Biochemist: The target is a cytidyltransferase-like domain-containing protein from a marine sediment metagenome: MKMVLVSGGFDPLHDGHLDLLEGAAQYGSVIVALTSDAWLVRKKGYAFLPWLVRARILRALEPVHDVINFNDGDNSTCSALLKVLPQIFANGGDRTEADSREHEVCHKFGIKELFDVGGPKKVSSQGLVNDAIFECTGLRP

The starting antibody Fv, numbered sequentially along each chain, is: VH: DVQLQESGPSLVKPSQTLSLTCSVTGDSYSEGLWSWIRKFPGNRLEYMGYVSYNQRTEYNPSLKSRISITRDTSKNQYYLDLNSVTTEDTATYYCANFLLEYWGQGTLVTVSA VL: DIVLTQSPATLSVTPGNSVSLSCRASQSVYLQLHWYQQKSHESPRLLIKAAALKESGIPSRFSGSGSGTDFTLSINSVETEDFGMYFCQQRKYDPETFGGGTKLEIK

The predicted pose of the binder on its target:
């Protein structure tokens, strides 16, 4: 079976995430390298849903074959790529070029990198949270 | 820390179904894919297949007509059923995570009349 | 299926000496070749993944090298706890396959 690795926080999940996952599933069995709660705090200051909740939600989606954790302390997917050694690493619409470290790992181990999987980004998890804060408080973050 | 323990009968008669259970303890919720491997007399290892969280499987083609791997998420248990066994199925059976980083202790199953 | 041929089948060594174990693949598996140790009455233990990446807790005397079809596990200054079976494994192509093993035993 051909494994396709996708990484991200998925916090909260939205339909743009489904576009990515369904696009990746056209190339094989999708394994999601799901970032830690600590990664979310480093990136956006909070984790909306805990890792186990996010993983359970993702595992319920038809295009998702499974979900794994990985060490994301360097803010890259490199440890997941080395853990899984997939045939394909699929990236969504707002990542048009590889992280140089991720690219080096993929080249060394014969992992094909794909970009713009799932088409252009229409919505973001941060944007959804900010809109909810505004509707509830009248305050823009 | 993940720990795995195989259990089941140590003796199975030819033509019967070999059935084993893998019980997983520790921080296993981060692992979604679980595998079965066997080691024959003479030290030959064979990868048998895996099951995912949502019951998707992939089996070694040599076993495809006889093997079933399933899981019970509520018990954190994974199961191997191997149908129509012969003496050539005598082996030590191991469960492991998908990447074979964590292995159970193994259980010897002898197939004899 | 990808055939992995390990040599020698048995390697007798006096503790303190160094050894090299060979694994050859029937076709290129890039760097997706892994090494396992299995001591008597124990389960296999992952030593090295992706040809040369040592797992956490593996002693510095173990190292791996190679790519494509030809791979080597090296043990510098073998210790008494190192005796047992050593297996290589490829995961580039389905089904995953293992080598026939090398038995490392005391001389």
């Amino acid at each position: 079976m051909k494994m396709v690795l996708v990484s991200g926080g998925f916090d909260p999940l939205h339909d743009g995430h489904l576009d990515l996952l369904e696009g990746a599933a056209q190339y094989g069995s999708v394994i999601v390298a799901l970032t830690s709660d600590a990664w979310l705090v480093r990136k956006k200051g909070y984790a909306f849903l805990p890792w186990l909740v996010r993983a359970r939600i993702l595992r319920a989606l038809e295009p998702v074959h499974d979900v794994i954790n990985f060490n994301d302390g360097d803010n890259s997917t490199c440890s997941a790529l080395l853990k899984v050694l997939p045939q394909i690493f699929a990236n969504g619409g707002d990542r048009t070029e590889a992280d140089s470290r991720e690219h080096e790992v993929c080249h060394k181990f014969g992992i094909k990198e794909l970009f713009d999987v799932g088409g252009p980004k229409k919505v973001s998890s941060q944007g959804l949270v900010n809109d909810a804060i505004f509707e509830c408080t009248g305050l823009r973050p | 820390d993940v720990q795995l323990q195989e259990s089941g009968p140590s003796l199975v008669k030819p033509s019967q179904t070999l059935s084993l259970t893998c019980s997983v303890t520790g921080d296993s919720y981060s692992e979604g894919l679980w595998s079965w491997i066997r080691k024959f007399p003479g030290n030959r290892l064979e990868y048998m297949g895996y099951v995912s969280y949502n019951q998707r499987t992939e089996y070694n083609p040599s076993l495809k007509s006889r093997i079933s791997i399933t899981r019970d998420t509520s018990k954190n248990q994974y199961y191997l059923d191997l149908n129509s066994v012969t003496t050539e199925d005598t082996a030590t059976y191991y469960c492991a995570n998908f990447l074979l980083e964590y292995w159970g202790q193994g259980t010897l199953v002898t197939v004899s009349a | 299926d990808i055939v992995l041929t390990q040599s020698p089948a048995t390697l007798s060594v006096t503790p303190g000496n160094s050894v090299s174990l060979s694994c050859r693949a029937s076709q290129s598996v890039y760097l997706q070749l892994h090494w396992y140790q299995q001591k008597s009455h124990e389960s296999p233990r992952l030593l090295i993944k992706a040809a040369a990446l040592k797992e956490s807790g593996i002693p510095s005397r173990f190292s791996g090298s190679g790519s494509g079809t030809d791979f080597t596990l090296s043990i510098n200054s073998v210790e008494t706890e190192d005796f047992g079976m050593y297996f290589c494994q490829q995961r580039k192509y389905d089904p995953e396959t293992f080598g026939g093993g090398t038995k490392l035993e005391i001389k």

How does it sit?

Structural biologist: All structures and outcomes here are predictions, with no binding measurements behind them. Heavy CDR-H1 reaches target Leu52, Arg59, Asp66 and Lys83. CDR-H2 lies along target Glu62 to His65 and meets Met1, while CDR-H3 rests on target Met3, Lys83 and Val84. The light chain gathers around target Phe109.

Biochemist: What does heavy Tyr53His + light Leu53Ile do?

Structural biologist: Predicted binding is reduced. Heavy Tyr53 originally lies against target Arg59, and light Leu53 against target Phe109. The variant cannot be placed reliably, so neither replacement can be singled out.

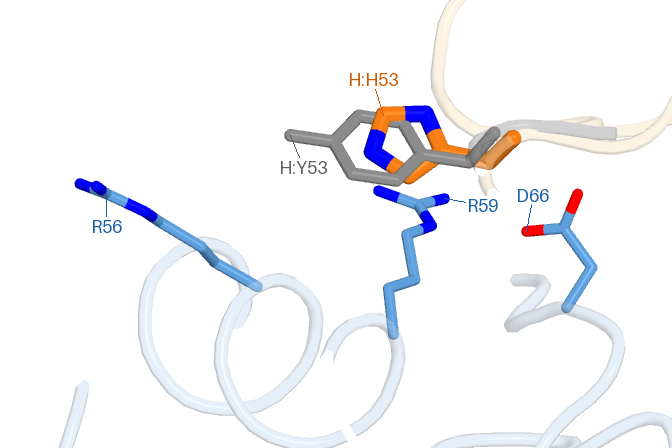
Heavy Tyr53His near target Arg56, Arg59 and Asp66, with the old side chain gray, the new orange and target residues blue. These views use one predicted model apiece and draw its polar contacts as dashes; the discussion ignores those that don't recur across predictions.

Biochemist: And heavy Glu31Trp + Glu58Val?

Structural biologist: It is a poorer predicted binder, with an uncertain pose. Tryptophan cannot keep heavy Glu31's salt bridge to target Lys83, which may matter, though heavy Glu58, against target Met1, changes too.

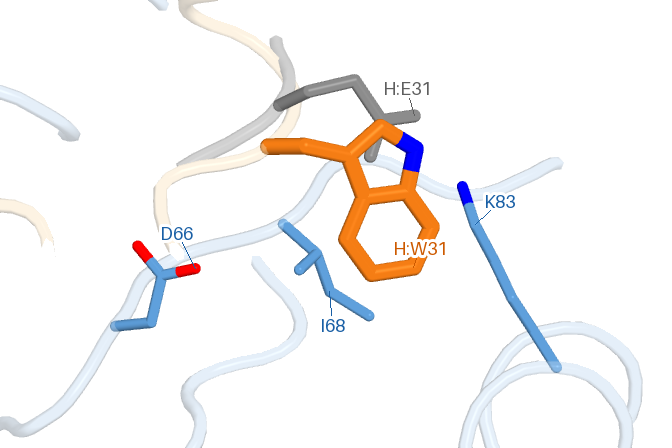
Heavy Glu31Trp near target Asp66, Ile68 and Lys83.

Biochemist: Heavy Leu33Lys + Ser52Arg?

Structural biologist: This is predicted to bind worse, and its placement is unresolved. Heavy Leu33 rests on target Asp66, and heavy Ser52 grazes target His65 and Asp66. Long cations might be too bulky there, despite the nearby acid.

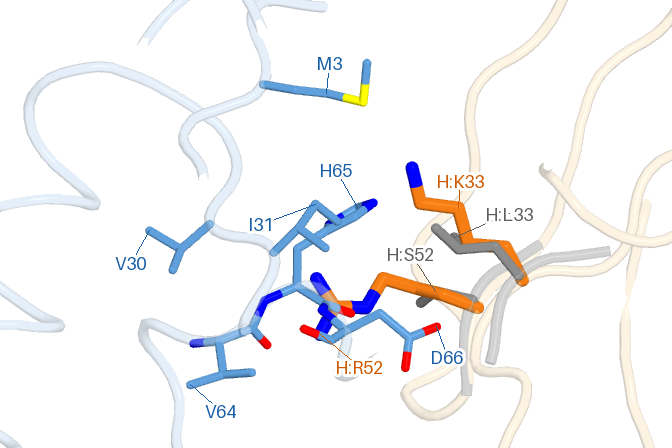
Heavy Leu33Lys + Ser52Arg, overlaid on the earlier pose, near target His65 and Asp66.

Biochemist: What about heavy Asn54Leu + Glu58Ala + Glu101Gln + light Ala50Tyr?

Structural biologist: Predicted binding is weaker, without a dependable pose. Leucine cannot reproduce heavy Asn54's hydrogen bond to target Val64's backbone, and tyrosine might crowd target Leu85 and Phe109, where light Ala50 fits. The causes cannot be separated.

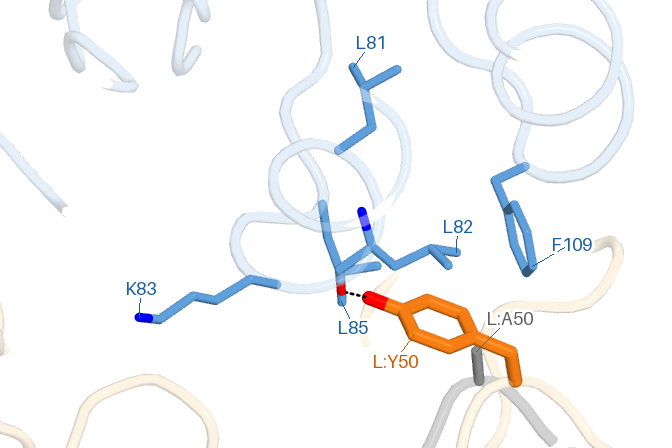
Light Ala50Tyr near target Leu85 and Phe109.

Biochemist: Heavy Tyr29Thr + Gly32Ala + Phe98Tyr + light Leu53Phe?

Structural biologist: The set is predicted to be deleterious. It alters side chains resting on target Leu52, Met3 and Phe109, and adds a methyl near target Asp66. With no trustworthy placement, the cause stays open.

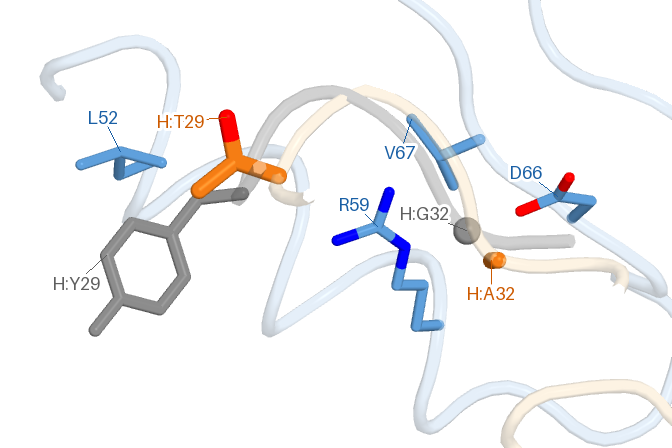
Heavy Tyr29Thr + Gly32Ala near target Leu52, Arg59 and Asp66.

Biochemist: How does heavy Ser52Glu + Arg56Leu fare?

Structural biologist: It is predicted to bind worse and has no settled pose. Leucine forfeits heavy Arg56's salt bridge to target Glu62 and hydrogen bonds to the target backbone. The new glutamate may also repel target Asp66.

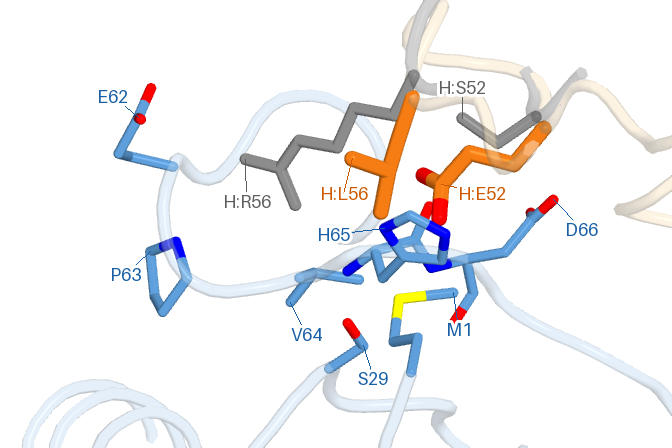
Heavy Arg56Leu + Ser52Glu, overlaid on the earlier pose, near target Glu62, His65 and Asp66.

Biochemist: And heavy Arg56Leu + light Tyr30Ser?

Structural biologist: Predicted binding is reduced, and placement is again doubtful. Light Tyr30 only brushes target Gly110, so suspicion falls on losing heavy Arg56's polar contacts, though that replacement is never tested alone.

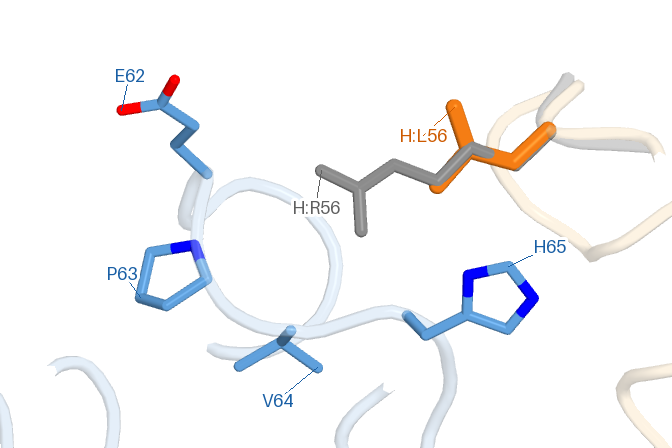
Heavy Arg56Leu near target Glu62, Val64 and His65.

Biochemist: Heavy Ser28Pro + Ser52Asn?

Structural biologist: This is a better predicted binder and becomes the incumbent. Where serine only grazes the target, heavy Asn52 hydrogen-bonds to target His65's backbone, plausibly through its longer reach. Heavy Pro28 just brushes target Leu52 but may stiffen CDR-H1, so either could contribute. Heavy Leu33 loses its backbone hydrogen bond to target Asp66.

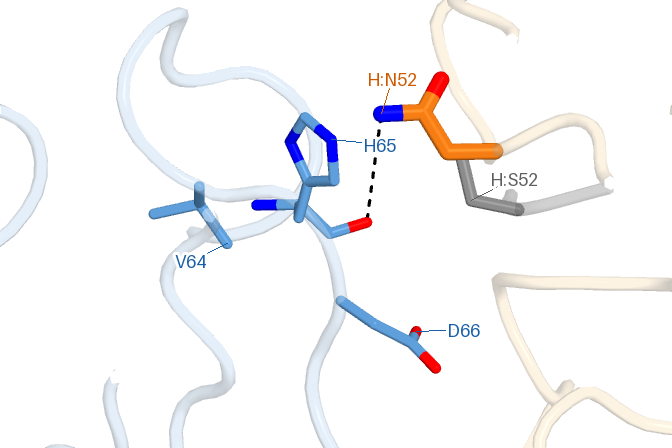
Heavy Ser52Asn near target Val64, His65 and Asp66.

Biochemist: On that background, heavy Gly32Ser + Leu33Phe + Arg56His + light Leu31Ala?

Structural biologist: Predicted binding is far weaker, and no reliable pose emerges. Heavy positions 32 and 33 grow beside target Asp66, histidine shortens heavy Arg56's reach toward target Val64, and alanine trims light Leu31's cover of target Lys108 and Phe109. Any could hurt.

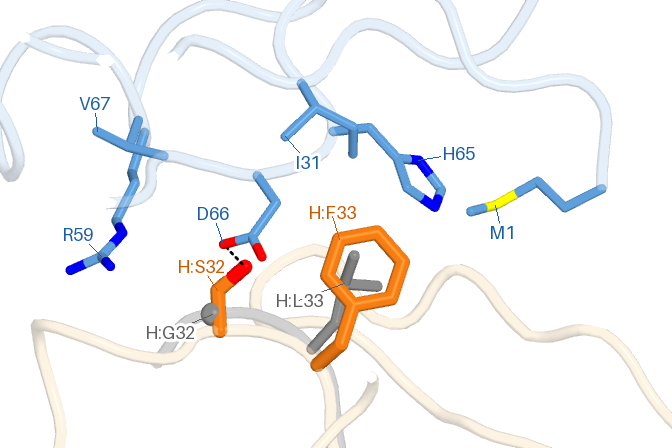
Heavy Leu33Phe + Gly32Ser near target Arg59, His65 and Asp66.

Biochemist: What about heavy Tyr53His + Asn54Lys, in CDR-H2?

Structural biologist: Predicted binding is improved, making this the incumbent. Heavy His53 keeps tyrosine's contact with target Arg59 and adds a hydrogen bond to its backbone. Heavy Asn54 bonds only to that residue's backbone, whereas lysine also reaches those of target Leu61 and Val64. Its flexible ammonium group probably suits these clustered carbonyls. Histidine's earlier setback came with a different partner and background.

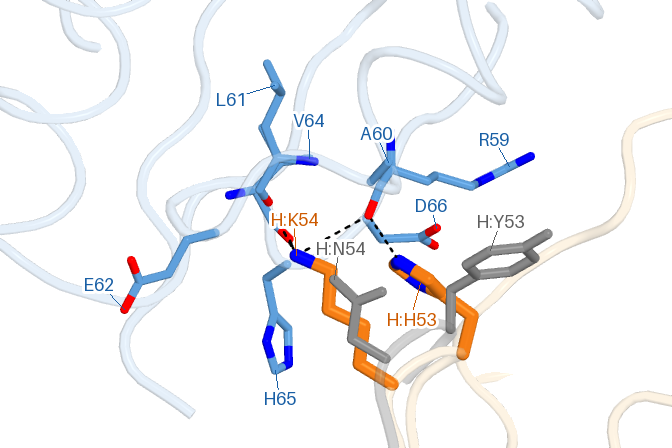
Heavy Tyr53His + Asn54Lys near target Arg59, Leu61 and Val64.

Biochemist: Heavy Arg56Glu + Glu58Tyr?

Structural biologist: The pair is predicted to be neutral, so the incumbent stays. Heavy Glu56 trades arginine's bond to target Glu62's backbone for one to target His65. Heavy Tyr58 loses glutamate's bond to target Met1, while heavy Tyr50 gains contact with target Met3. Gains and losses may cancel.

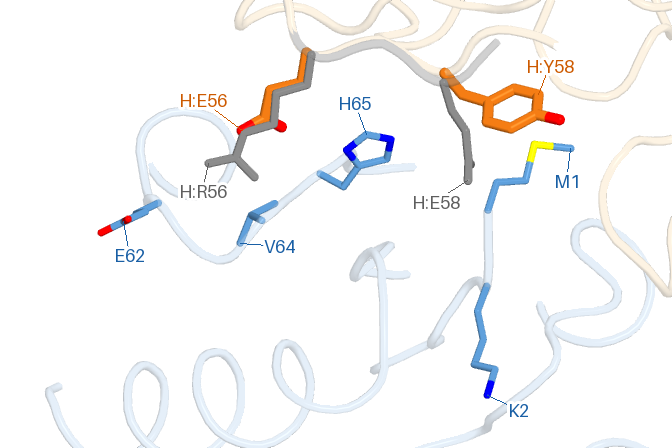
Heavy Arg56Glu + Glu58Tyr near target Met1, Glu62 and His65.

Biochemist: Heavy Tyr29Asp + Phe98Tyr?

Structural biologist: That is a poorer predicted binder. Heavy Tyr29 lies against target Trp51 and Asn69, whereas aspartate merely skims target Arg59, and neighboring CDR-H1 backbone hydrogen bonds disappear. Heavy Tyr98 keeps phenylalanine's contact with target Met3 but loses Met1.

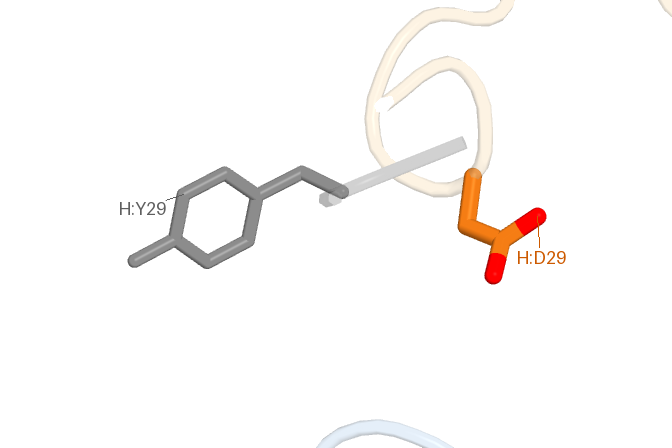
Heavy Tyr29Asp, with the old binder overlaid on the new pose and no target residue close enough to draw.

Biochemist: And heavy Tyr29Ser + light Lys49Ile?

Structural biologist: Predicted binding is weaker. Light Ile49, in the framework, sits more closely against target Leu82 than lysine does. But serine hardly reaches target Trp51, and CDR-H1 again loses backbone hydrogen bonds, suggesting that the ring steadies this loop.

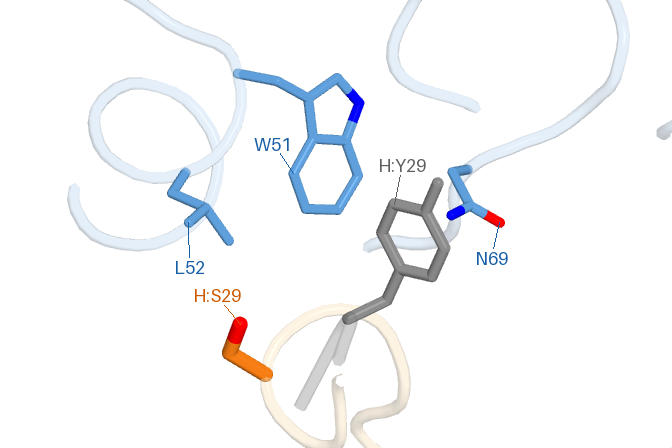
Heavy Tyr29Ser near target Trp51, Leu52 and Asn69.

Biochemist: Heavy Tyr29Lys + light Asp94Ser?

Structural biologist: This design is predicted to bind worse. Heavy Lys29 finds no lasting contact, so length apparently cannot substitute for the ring. Light Ser94 also gives up aspartate's hydrogen bond to target Met1's backbone.

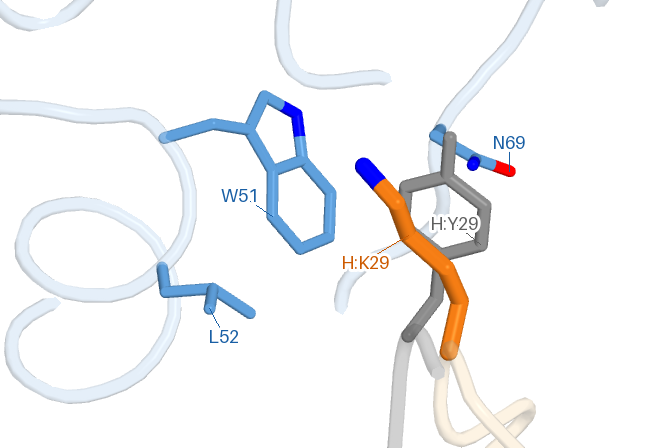
Heavy Tyr29Lys near target Trp51, Leu52 and Asn69.

Biochemist: What about heavy Glu58Tyr + Leu99Thr + light Arg91Val + Asp94Ser?

Structural biologist: Predicted binding is stronger, and these replacements join the incumbent. Heavy Tyr58 lies against target Met1, light Ser94 this time keeps the bond to its backbone, and heavy Tyr50 gains target Met3. An aromatic ring may suit methionine better than an acid does. However, heavy Thr99 loosens contact with target Lys83 and light Val91 only skims target Leu85 and Gln87, so the contacts do not fully explain the gain.

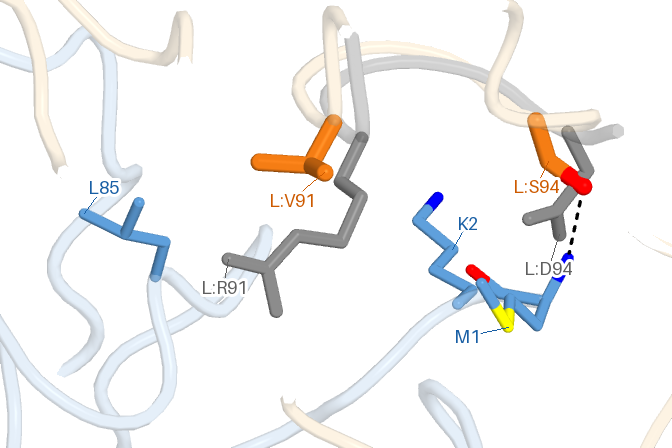
Light Asp94Ser + Arg91Val near target Met1, Lys2 and Leu85.

Biochemist: Heavy Gly32His + light Gln32Leu?

Structural biologist: The pair is predicted to be deleterious. Heavy His32 gains a hydrogen bond to target Arg59. Light Leu32 keeps target Leu85 but lacks glutamine's amide for bonding to target Phe109's backbone, and light Tyr30 loses target Phe109 and Gly110. Those losses probably outweigh the gain.

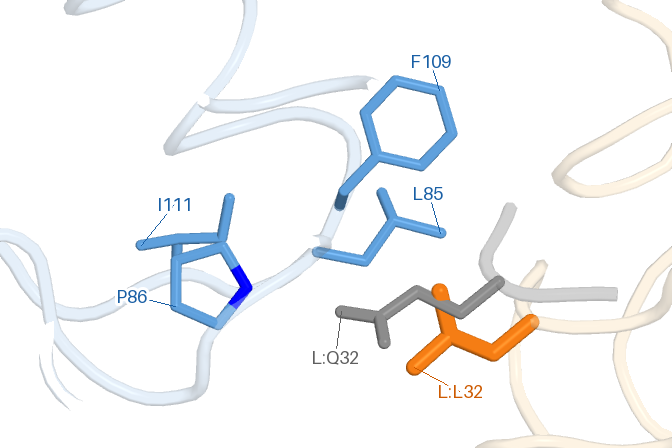
Light Gln32Leu near target Leu85, Phe109 and Ile111.

Biochemist: Which design is best overall?

Structural biologist: The incumbent, carrying heavy Ser28Pro + Ser52Asn + Tyr53His + Asn54Lys + Glu58Tyr + Leu99Thr + light Arg91Val + Asp94Ser. It is a far better predicted binder than the start, with a confidently modelled interface.

Its sequence is: VH: DVQLQESGPSLVKPSQTLSLTCSVTGDPYSEGLWSWIRKFPGNRLEYMGYVNHKQRTYYNPSLKSRISITRDTSKNQYYLDLNSVTTEDTATYYCANFTLEYWGQGTLVTVSA VL: DIVLTQSPATLSVTPGNSVSLSCRASQSVYLQLHWYQQKSHESPRLLIKAAALKESGIPSRFSGSGSGTDFTLSINSVETEDFGMYFCQQVKYSPETFGGGTKLEIK

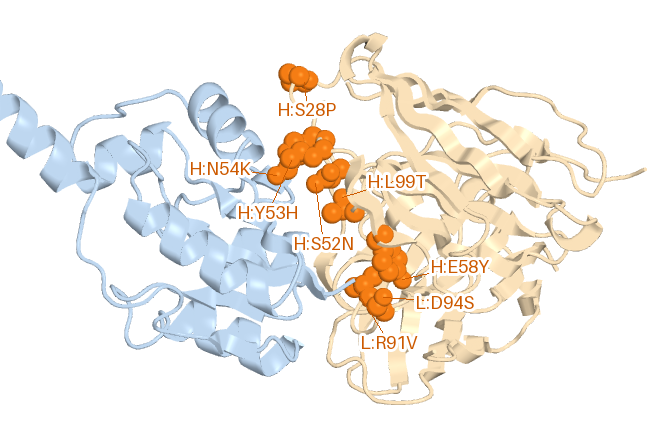
The final complex, with the target pale blue, the binder pale orange and side chains that differ from the start as orange spheres.

Biochemist: So what does this target want?

Structural biologist: The predictions favor hydrogen-bond donors along the exposed backbone from target Arg59 to His65: heavy Asn52, His53 and Lys54, with heavy Arg56 pairing with target Glu62, although glutamate is tolerated there alongside heavy Tyr58.

They also favor aromatic cover: heavy Tyr29 on target Trp51 and Leu52, and heavy Tyr50, Tyr58 and Phe98 around target Met1 and Met3, where light Ser94 bonds to the backbone. Around target Phe109, they favor light Tyr30 and Leu31 for packing, with light Gln32's amide.

They disfavor removing heavy Tyr29's ring, enlarging heavy Gly32, and placing long charged side chains at heavy 52 or leucine at heavy 56 or light 32. Every replacement comes with others, so these preferences remain inferences.